The target was a DUF3291 domain-containing protein from Candidatus Marsarchaeota group 2.

Target sequence: MVEKVVEVNGAARDEYFCVATFLPLRRWFDVIPFLLLTRRIERQLKRADGLLRYGLRTDFAKKSFWTISVWLNEGYMRGFVMGEPHSEAVRRFRSWSAPGAAFVEYRSKTGKMDWREAEALLKTPTFRYPRS

Starting nanobody, numbered sequentially along the chain: QVQLQESGGGLVQPGGSLRLSCAASGFTFSDYYLSWVRQAPGEGREWVSYIDGKSGKLYYARSVKGRFTIARDNVKNTLYLLMDSLKSDDTAVYYCARLKIRGYMGGLEEHWGQGTQVTVSS

Structure prediction before any mutation:
Amino acid sequence: MVEKVVEVNGAARDEYFCVATFLPLRRWFDVIPFLLLTRRIERQLKRADGLLRYGLRTDFAKKSFWTISVWLNEGYMRGFVMGEPHSEAVRRFRSWSAPGAAFVEYRSKTGKMDWREAEALLKTPTFRYPRS
Amino acid sequence: QVQLQESGGGLVQPGGSLRLSCAASGFTFSDYYLSWVRQAPGEGREWVSYIDGKSGKLYYARSVKGRFTIARDNVKNTLYLLMDSLKSDDTAVYYCARLKIRGYMGGLEEHWGQGTQVTVSS
């Protein structure tokens, strides 16, 4: 388990909009293109309006990846989703995903990176990818 | 049939202004996000501004906030982008887009116009 947290903006708020993802990959040879695309998305995240921080957690043995991102509000997150390369990544991930891939959108009063909380929330996700 | 057609682009000097228009037809605004997205040569697409069709809330990228204004006219089914204080790094093709966003990674249903060129040069 490898974890990474990147602070982008330290602004304090009474409430934050957060997204957590669970991204298991089906095949080993998809890991390299996934990681290359993830690097490009990190550049997008670092320039994104309204992003406060993000984190990645990796379990290479299981080809599984988790993310958390913390936003000032939902609107900024939606603007990020409309941009590239994130929209491309969503299209490509459909062919890479293993069963159980999901994301959850939630509000937080602390905006802190809590991987246990994220895992619990992902059990009742906003969206679960269908089996391919 | 969904149709989106941009107009109003052109060549302008730094500090100048332009108004872009997007004639829209074939859908009801309230179910969609209506947006302006730009693409500079050799770059990825960058959102500029959008309206949540249901709530009417407006959003602007940091790079354009205070200089650009998004507006819509529901009678004419037209989306506008009023661009003031233009800079050379605003040079791009500007697209009008109708978007349905299914959460963070649930998918993006997109309909795009053909784009209009904005060039800012001294």

All structures and outcomes here were computed rather than measured, so every effect on binding is a prediction.

The first step changed Arg102 to Met and Tyr104 to Ser in the binder's CDR3, and ranked worse than the starting design. Arg102 had only grazed target Phe103, whereas Tyr104 had nestled among target Val19, Thr21, Met77, Phe80, His86 and Phe103. The variant could not be placed reliably. Removing a ring from that largely hydrophobic pocket was the likelier cause, though the substitutions were not separated.

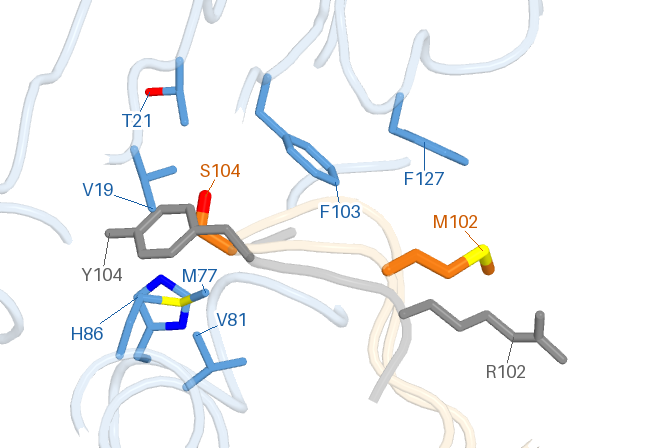
Binder Tyr104 to Ser and Arg102 to Met, with old side chains gray, new ones orange, and target residues including Val19, Met77 and Phe103 blue. In every panel, a dashed line is a polar contact in that particular model; a bond that most other predictions lack is treated as absent in the text.

Tyr104 to Trp with Met105 to Val scored far below the starting design. Binder Met105 had lain against target Leu23, Val90, Phe93, Phe103 and Tyr129, so both substitutions altered residues with extensive nonpolar contact. No trustworthy complex emerged, leaving open whether the bulkier ring, the shorter branched valine or both were responsible.

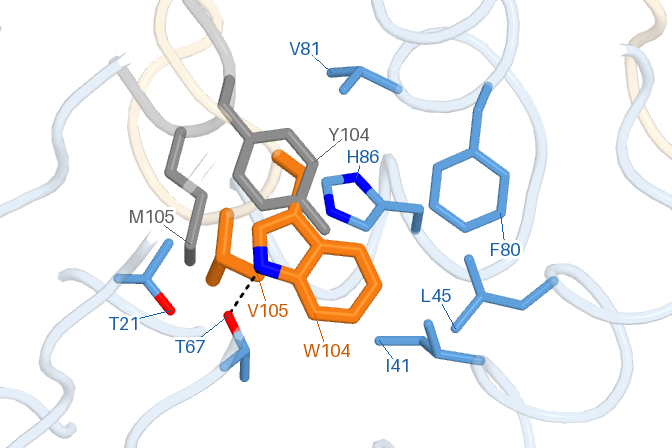
Binder Tyr104 to Trp and Met105 to Val, with target Thr21, Phe80, Val81 and His86.

Computed binding went down sharply with Tyr59 to Arg in CDR2 and Gly106 to Asp in CDR3. Tyr59 had rested on target Gly75, and Gly106 had skimmed target Arg94, Phe103 and Phe127. The variant's position was uncertain. Losing the ring or bringing a carboxylate near two phenylalanines could each have been costly.

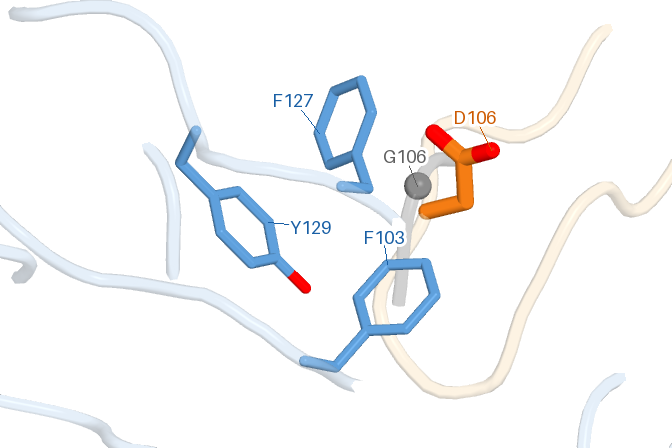
Binder Gly106 to Asp, with target Phe103, Phe127 and Tyr129.

Leu99 to Phe with Arg102 to Tyr, both in CDR3, ranked far better and became the running best. Phe99 met target Met82 as the leucine had, and Tyr102, like the arginine, only brushed target Phe103. Elsewhere, binder Leu108 gained contact with target Ser87. Aromatic rings pair well with methionine's polarizable sulfur, which may have helped, but the similar contacts neither explained the size of the gain nor singled out either substitution.

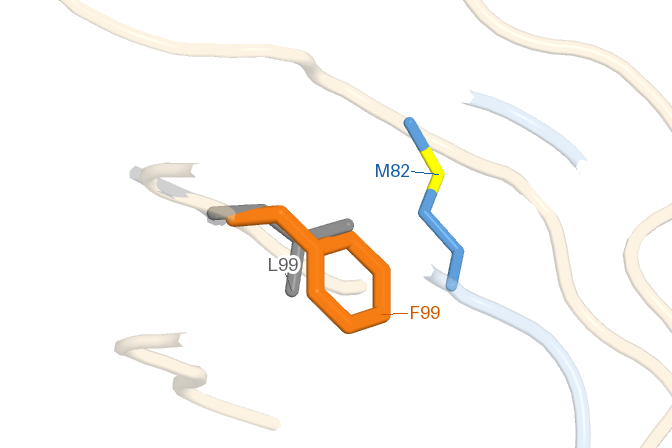
Binder Leu99 to Phe beside target Met82.

On that background, Gly106 to Ala was predicted to strengthen binding and was carried forward. The binder's glycine had made only glancing contact with target Arg94, Phe103, Phe127 and Tyr129, while alanine settled against Phe103 and Phe127. Its methyl group probably filled a small gap by those rings, and may also have reduced the loop's flexibility.

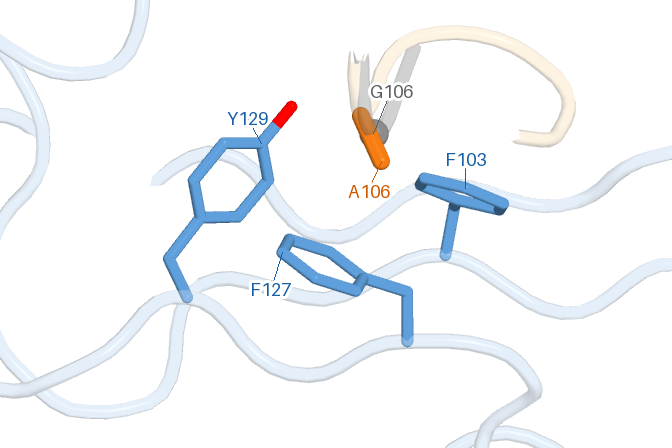
Binder Gly106 to Ala near target Phe103, Phe127 and Tyr129.

The next step, Ala106 to Leu with Leu108 to Phe in CDR3, scored far below the running best. Leu106 kept alanine's partners and also reached target Leu23, Phe93, Ala101, Ala102 and Tyr129. Phe108 kept target Ser87, added Val81 and Val90, and made a backbone hydrogen bond to Arg94. These richer contacts did not explain the drop, although the extra bulk may have strained the loop.

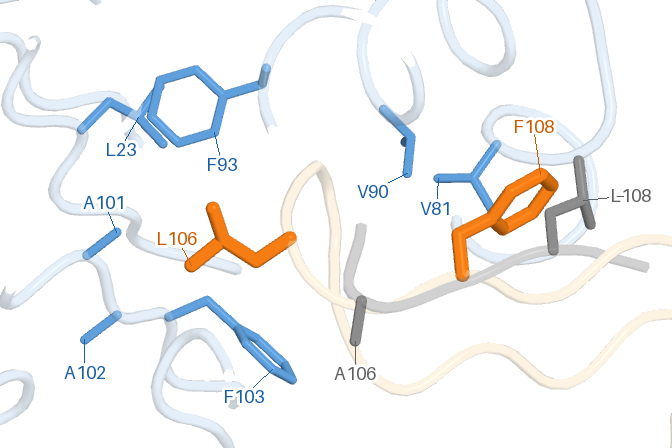
Binder Ala106 to Leu and Leu108 to Phe, among target Leu23, Val81, Val90, Phe93 and Phe103.

With Met105 to Ser and Glu110 to Ile in CDR3, computed binding went up, and both joined the running best. Ser105 retained target Phe93 but gave up methionine's contacts with Leu23 and Phe103 and its backbone hydrogen bond to Tyr129. Ile110 traded a salt bridge with target Arg91 for a faint touch on Ser87. Meanwhile, binder Arg45 gained a salt bridge to target Glu84, and binder Leu108 reached target Val81. Since both substituted sites lost interactions, the benefit may have come from the surrounding interface settling differently.

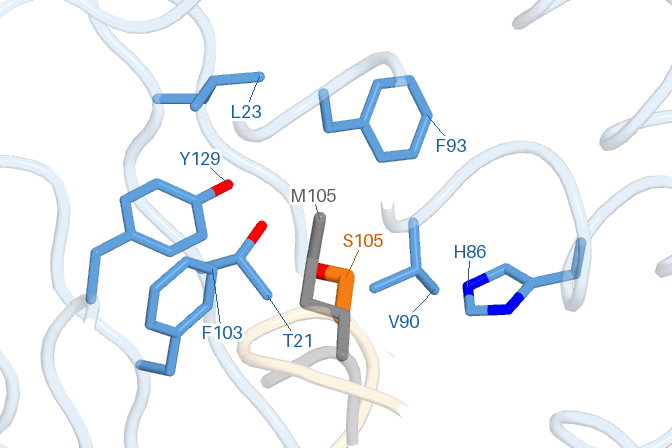
Binder Met105 to Ser, with target Leu23, Phe93, Phe103 and Tyr129.

Changing binder Tyr59 to Gln and Gly103 to Phe was predicted to weaken binding greatly. Gln59 still met target Gly75 and added Tyr76. In CDR3, Gly103 had lightly touched target Met77, Arg78, Val81, Glu105 and Phe127, whereas its replacement leaned on Thr126 and Phe127. Binder Tyr33 lost its hydrogen bond to target Arg78, and binder Ser35 and Trp47 parted from target Met82 and Tyr76, respectively. The local gains apparently came at the expense of the wider fit.

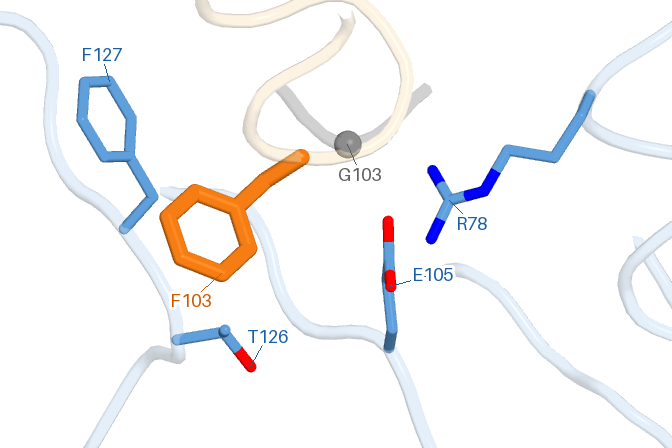
Binder Gly103 to Phe, with target Arg78, Glu105, Thr126 and Phe127.

Tyr59 to Trp, made alone, ranked far worse than the running best. The indole covered target Gly75 as tyrosine had, while binder Ser35 lost contact with target Met82. So small a change in contacts hardly accounted for the result, but aromatic character alone seemed insufficient here.

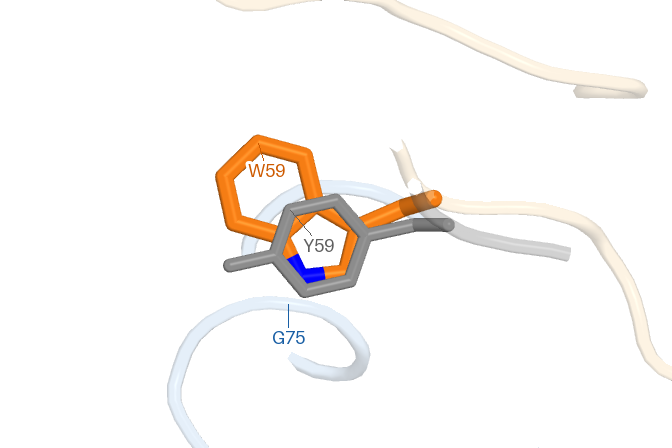
Binder Tyr59 to Trp beside target Gly75.

Pairing Tyr59 to Asn with Gly103 to Leu sent computed binding steeply down. The model gave no dependable arrangement, so the new contacts were unknown. Asparagine removed the ring that had covered target Gly75, and leucine added bulk where the binder's loop had passed close to the target. Either could have disrupted the fit.

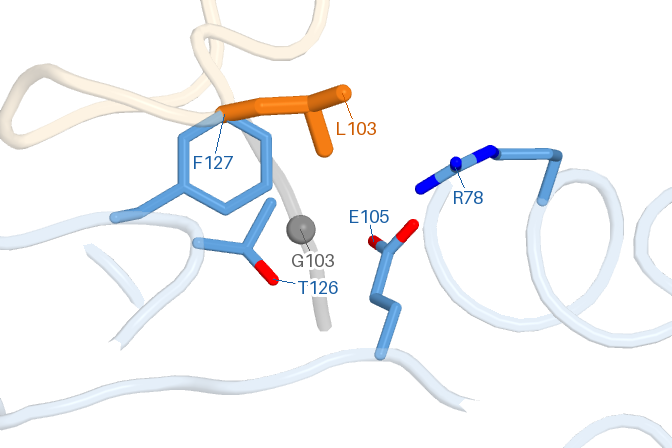
Binder Gly103 to Leu, overlaid on the earlier design's pose, with target Arg78, Glu105, Thr126 and Phe127.

In CDR2, Tyr50 to Asp was predicted to diminish binding markedly. The tyrosine had hydrogen-bonded to the backbone of target Gly75 and lain across Gly75, Arg78 and Met82. Aspartate replaced all this with a salt bridge to Arg78. The binder moved, its framework Arg45 losing backbone hydrogen bonds with target Glu84 and its Glu46 approaching the like-charged target Asp49. A new charge pair appeared to be poor compensation for the ring's fit along the helix.

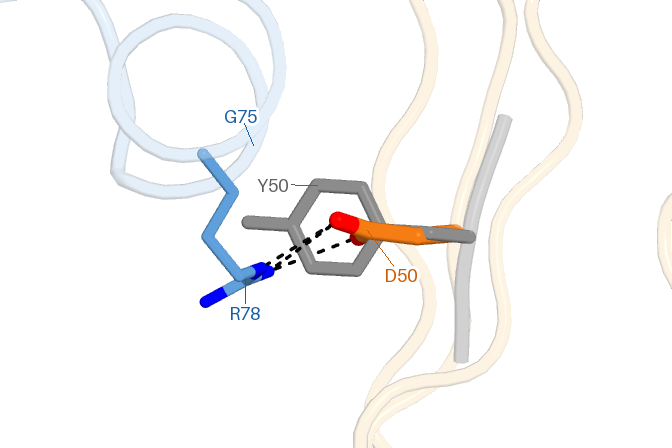
Binder Tyr50 to Asp near target Gly75 and Arg78, with the old binder overlaid on the new pose.

Tyr104 to Leu scored below the running best. Leucine kept contact with target Val19, Met77, Phe80 and His86, along with the backbone hydrogen bond to His86, but no longer reached Thr21. Binder Ser35 also came away from target Met82. A shorter aliphatic side chain probably filled the pocket less completely.

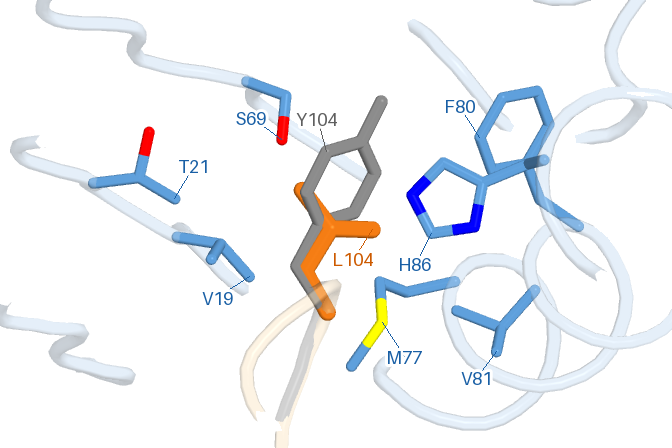
Binder Tyr104 to Leu among target Val19, Thr21, Met77, Phe80 and His86.

A step combining binder Gly103 to Lys and Leu108 to Phe ranked far worse. Lysine scarcely reached target Thr126, and Phe108 kept target Val81 and Val90 while exchanging Ser87 for His86. The binder changed position, pulling its Trp47 and Ile101 off target Met82 and its Tyr104 off target Val19. New contacts from binder Arg62 and Ile110 seemingly could not offset those hydrophobic losses.

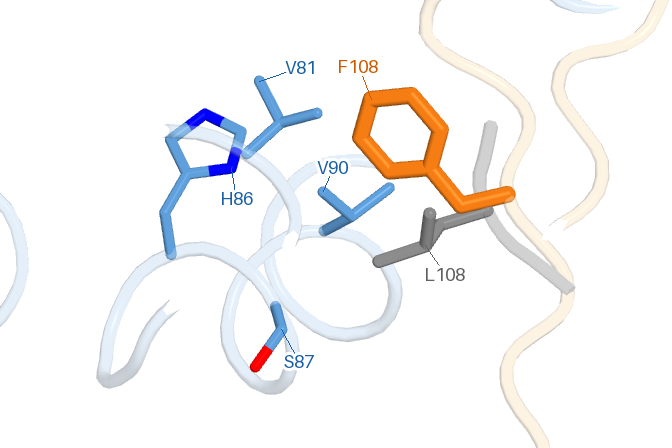
Binder Leu108 to Phe, with target Val81, His86, Ser87 and Val90.

For Tyr50 to Leu with Phe99 to Tyr, computed binding went far down. Leu50 held only target Arg78, losing Met82 and the hydrogen bond to Gly75. Tyr99 stayed on target Met82 and added a hydrogen bond to the Arg78 backbone. As with aspartate at position 50, the binder was displaced and its Arg45 lost backbone bonds with target Glu84, which suggested, without isolating it, that removing Tyr50 was the cause.

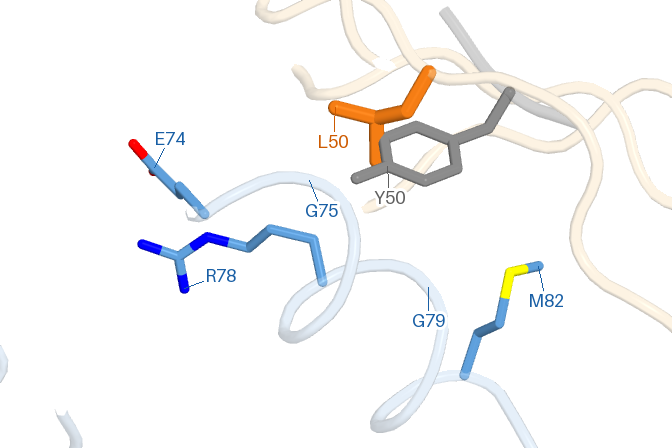
Binder Tyr50 to Leu, with target Gly75, Arg78, Gly79 and Met82.

On its own, Tyr50 to Asn was predicted to weaken binding substantially. Asparagine merely skirted target Gly75, Arg78 and Gly79, without tyrosine's hydrogen bond. Despite some new contacts elsewhere, binder Tyr33 and Ile101 lost target Met82, and binder Arg45 lost its salt bridge to target Glu84. A short polar group seemed unable to span this site, whether charged or neutral.

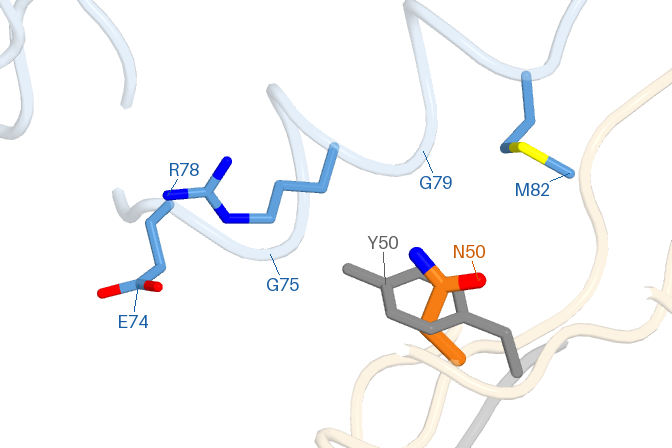
Binder Tyr50 to Asn, with target Glu74, Gly75, Arg78, Gly79 and Met82.

Tyr104 to Phe ranked worse than the running best. The ring kept target Val19, Met77, Phe80 and His86 and added Val81, but contact with Thr21 disappeared, as did that between binder Ser35 and target Met82. Leucine had shown the same losses. Tyrosine's hydroxyl therefore appeared to supply useful reach, although no hydrogen bond from it was seen.

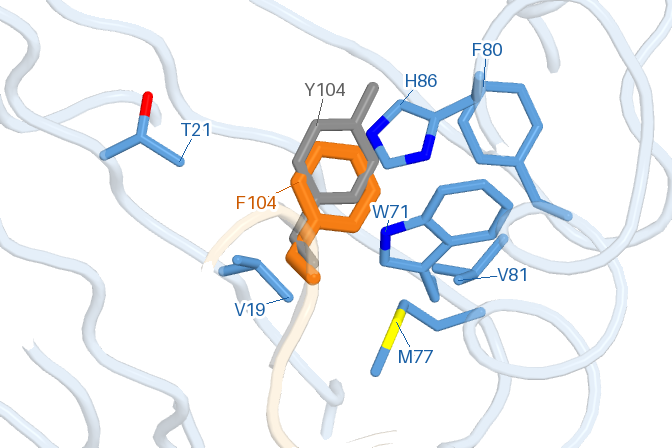
Binder Tyr104 to Phe among target Val19, Thr21, Met77, Phe80, Val81 and His86.

The best design overall carried Leu99 to Phe, Arg102 to Tyr, Met105 to Ser, Gly106 to Ala and Glu110 to Ile, all in CDR3. It ranked far better than the start, and its interface was predicted with confidence.

Final nanobody: QVQLQESGGGLVQPGGSLRLSCAASGFTFSDYYLSWVRQAPGEGREWVSYIDGKSGKLYYARSVKGRFTIARDNVKNTLYLLMDSLKSDDTAVYYCARFKIYGYSAGLEIHWGQGTQVTVSS

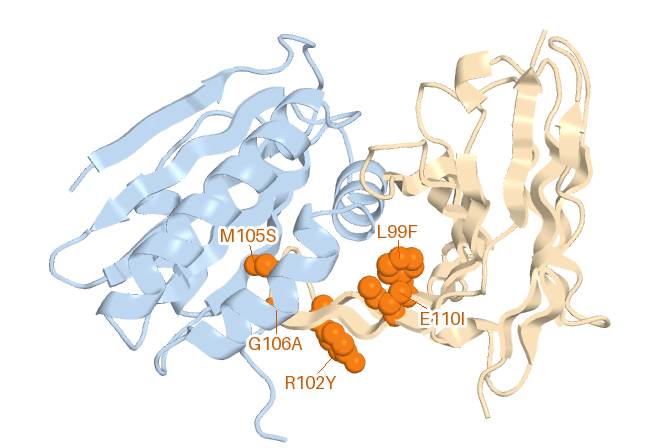
The whole final complex, with the target pale blue, the binder pale orange and side chains that differ from the start as orange spheres.

The predictions favored a binder that covered the target's helical stretch from Gly75 to Met82 and filled the neighboring pocket. The clearest preferences were for binder tyrosines: Tyr50 spanning the helix and bonding to its backbone, Tyr59 over target Gly75, and Tyr104 reaching target Thr21. Every replacement of these scored lower, even aromatic ones. Binder Tyr33, Trp47, Phe99 and Ile101 gave target Met82 an aromatic and aliphatic surround, while framework Arg45, Glu46 and Arg62 made polar links to target Glu84, Arg47 and Asp49, though none of these binder residues was tested alone.

Elsewhere in CDR3, the predictions favored modest size: alanine at 106 against target Phe103 and Phe127 and, on the evidence of paired substitutions only, glycine at 103, serine at 105 and leucine at 108. Phe99 with Tyr102, and Ser105 with Ile110, were supported only as pairs. The predictions argued against shortening Tyr50, even for a salt bridge, and against enlarging binder positions 103, 106 and 108 further simply to collect contacts.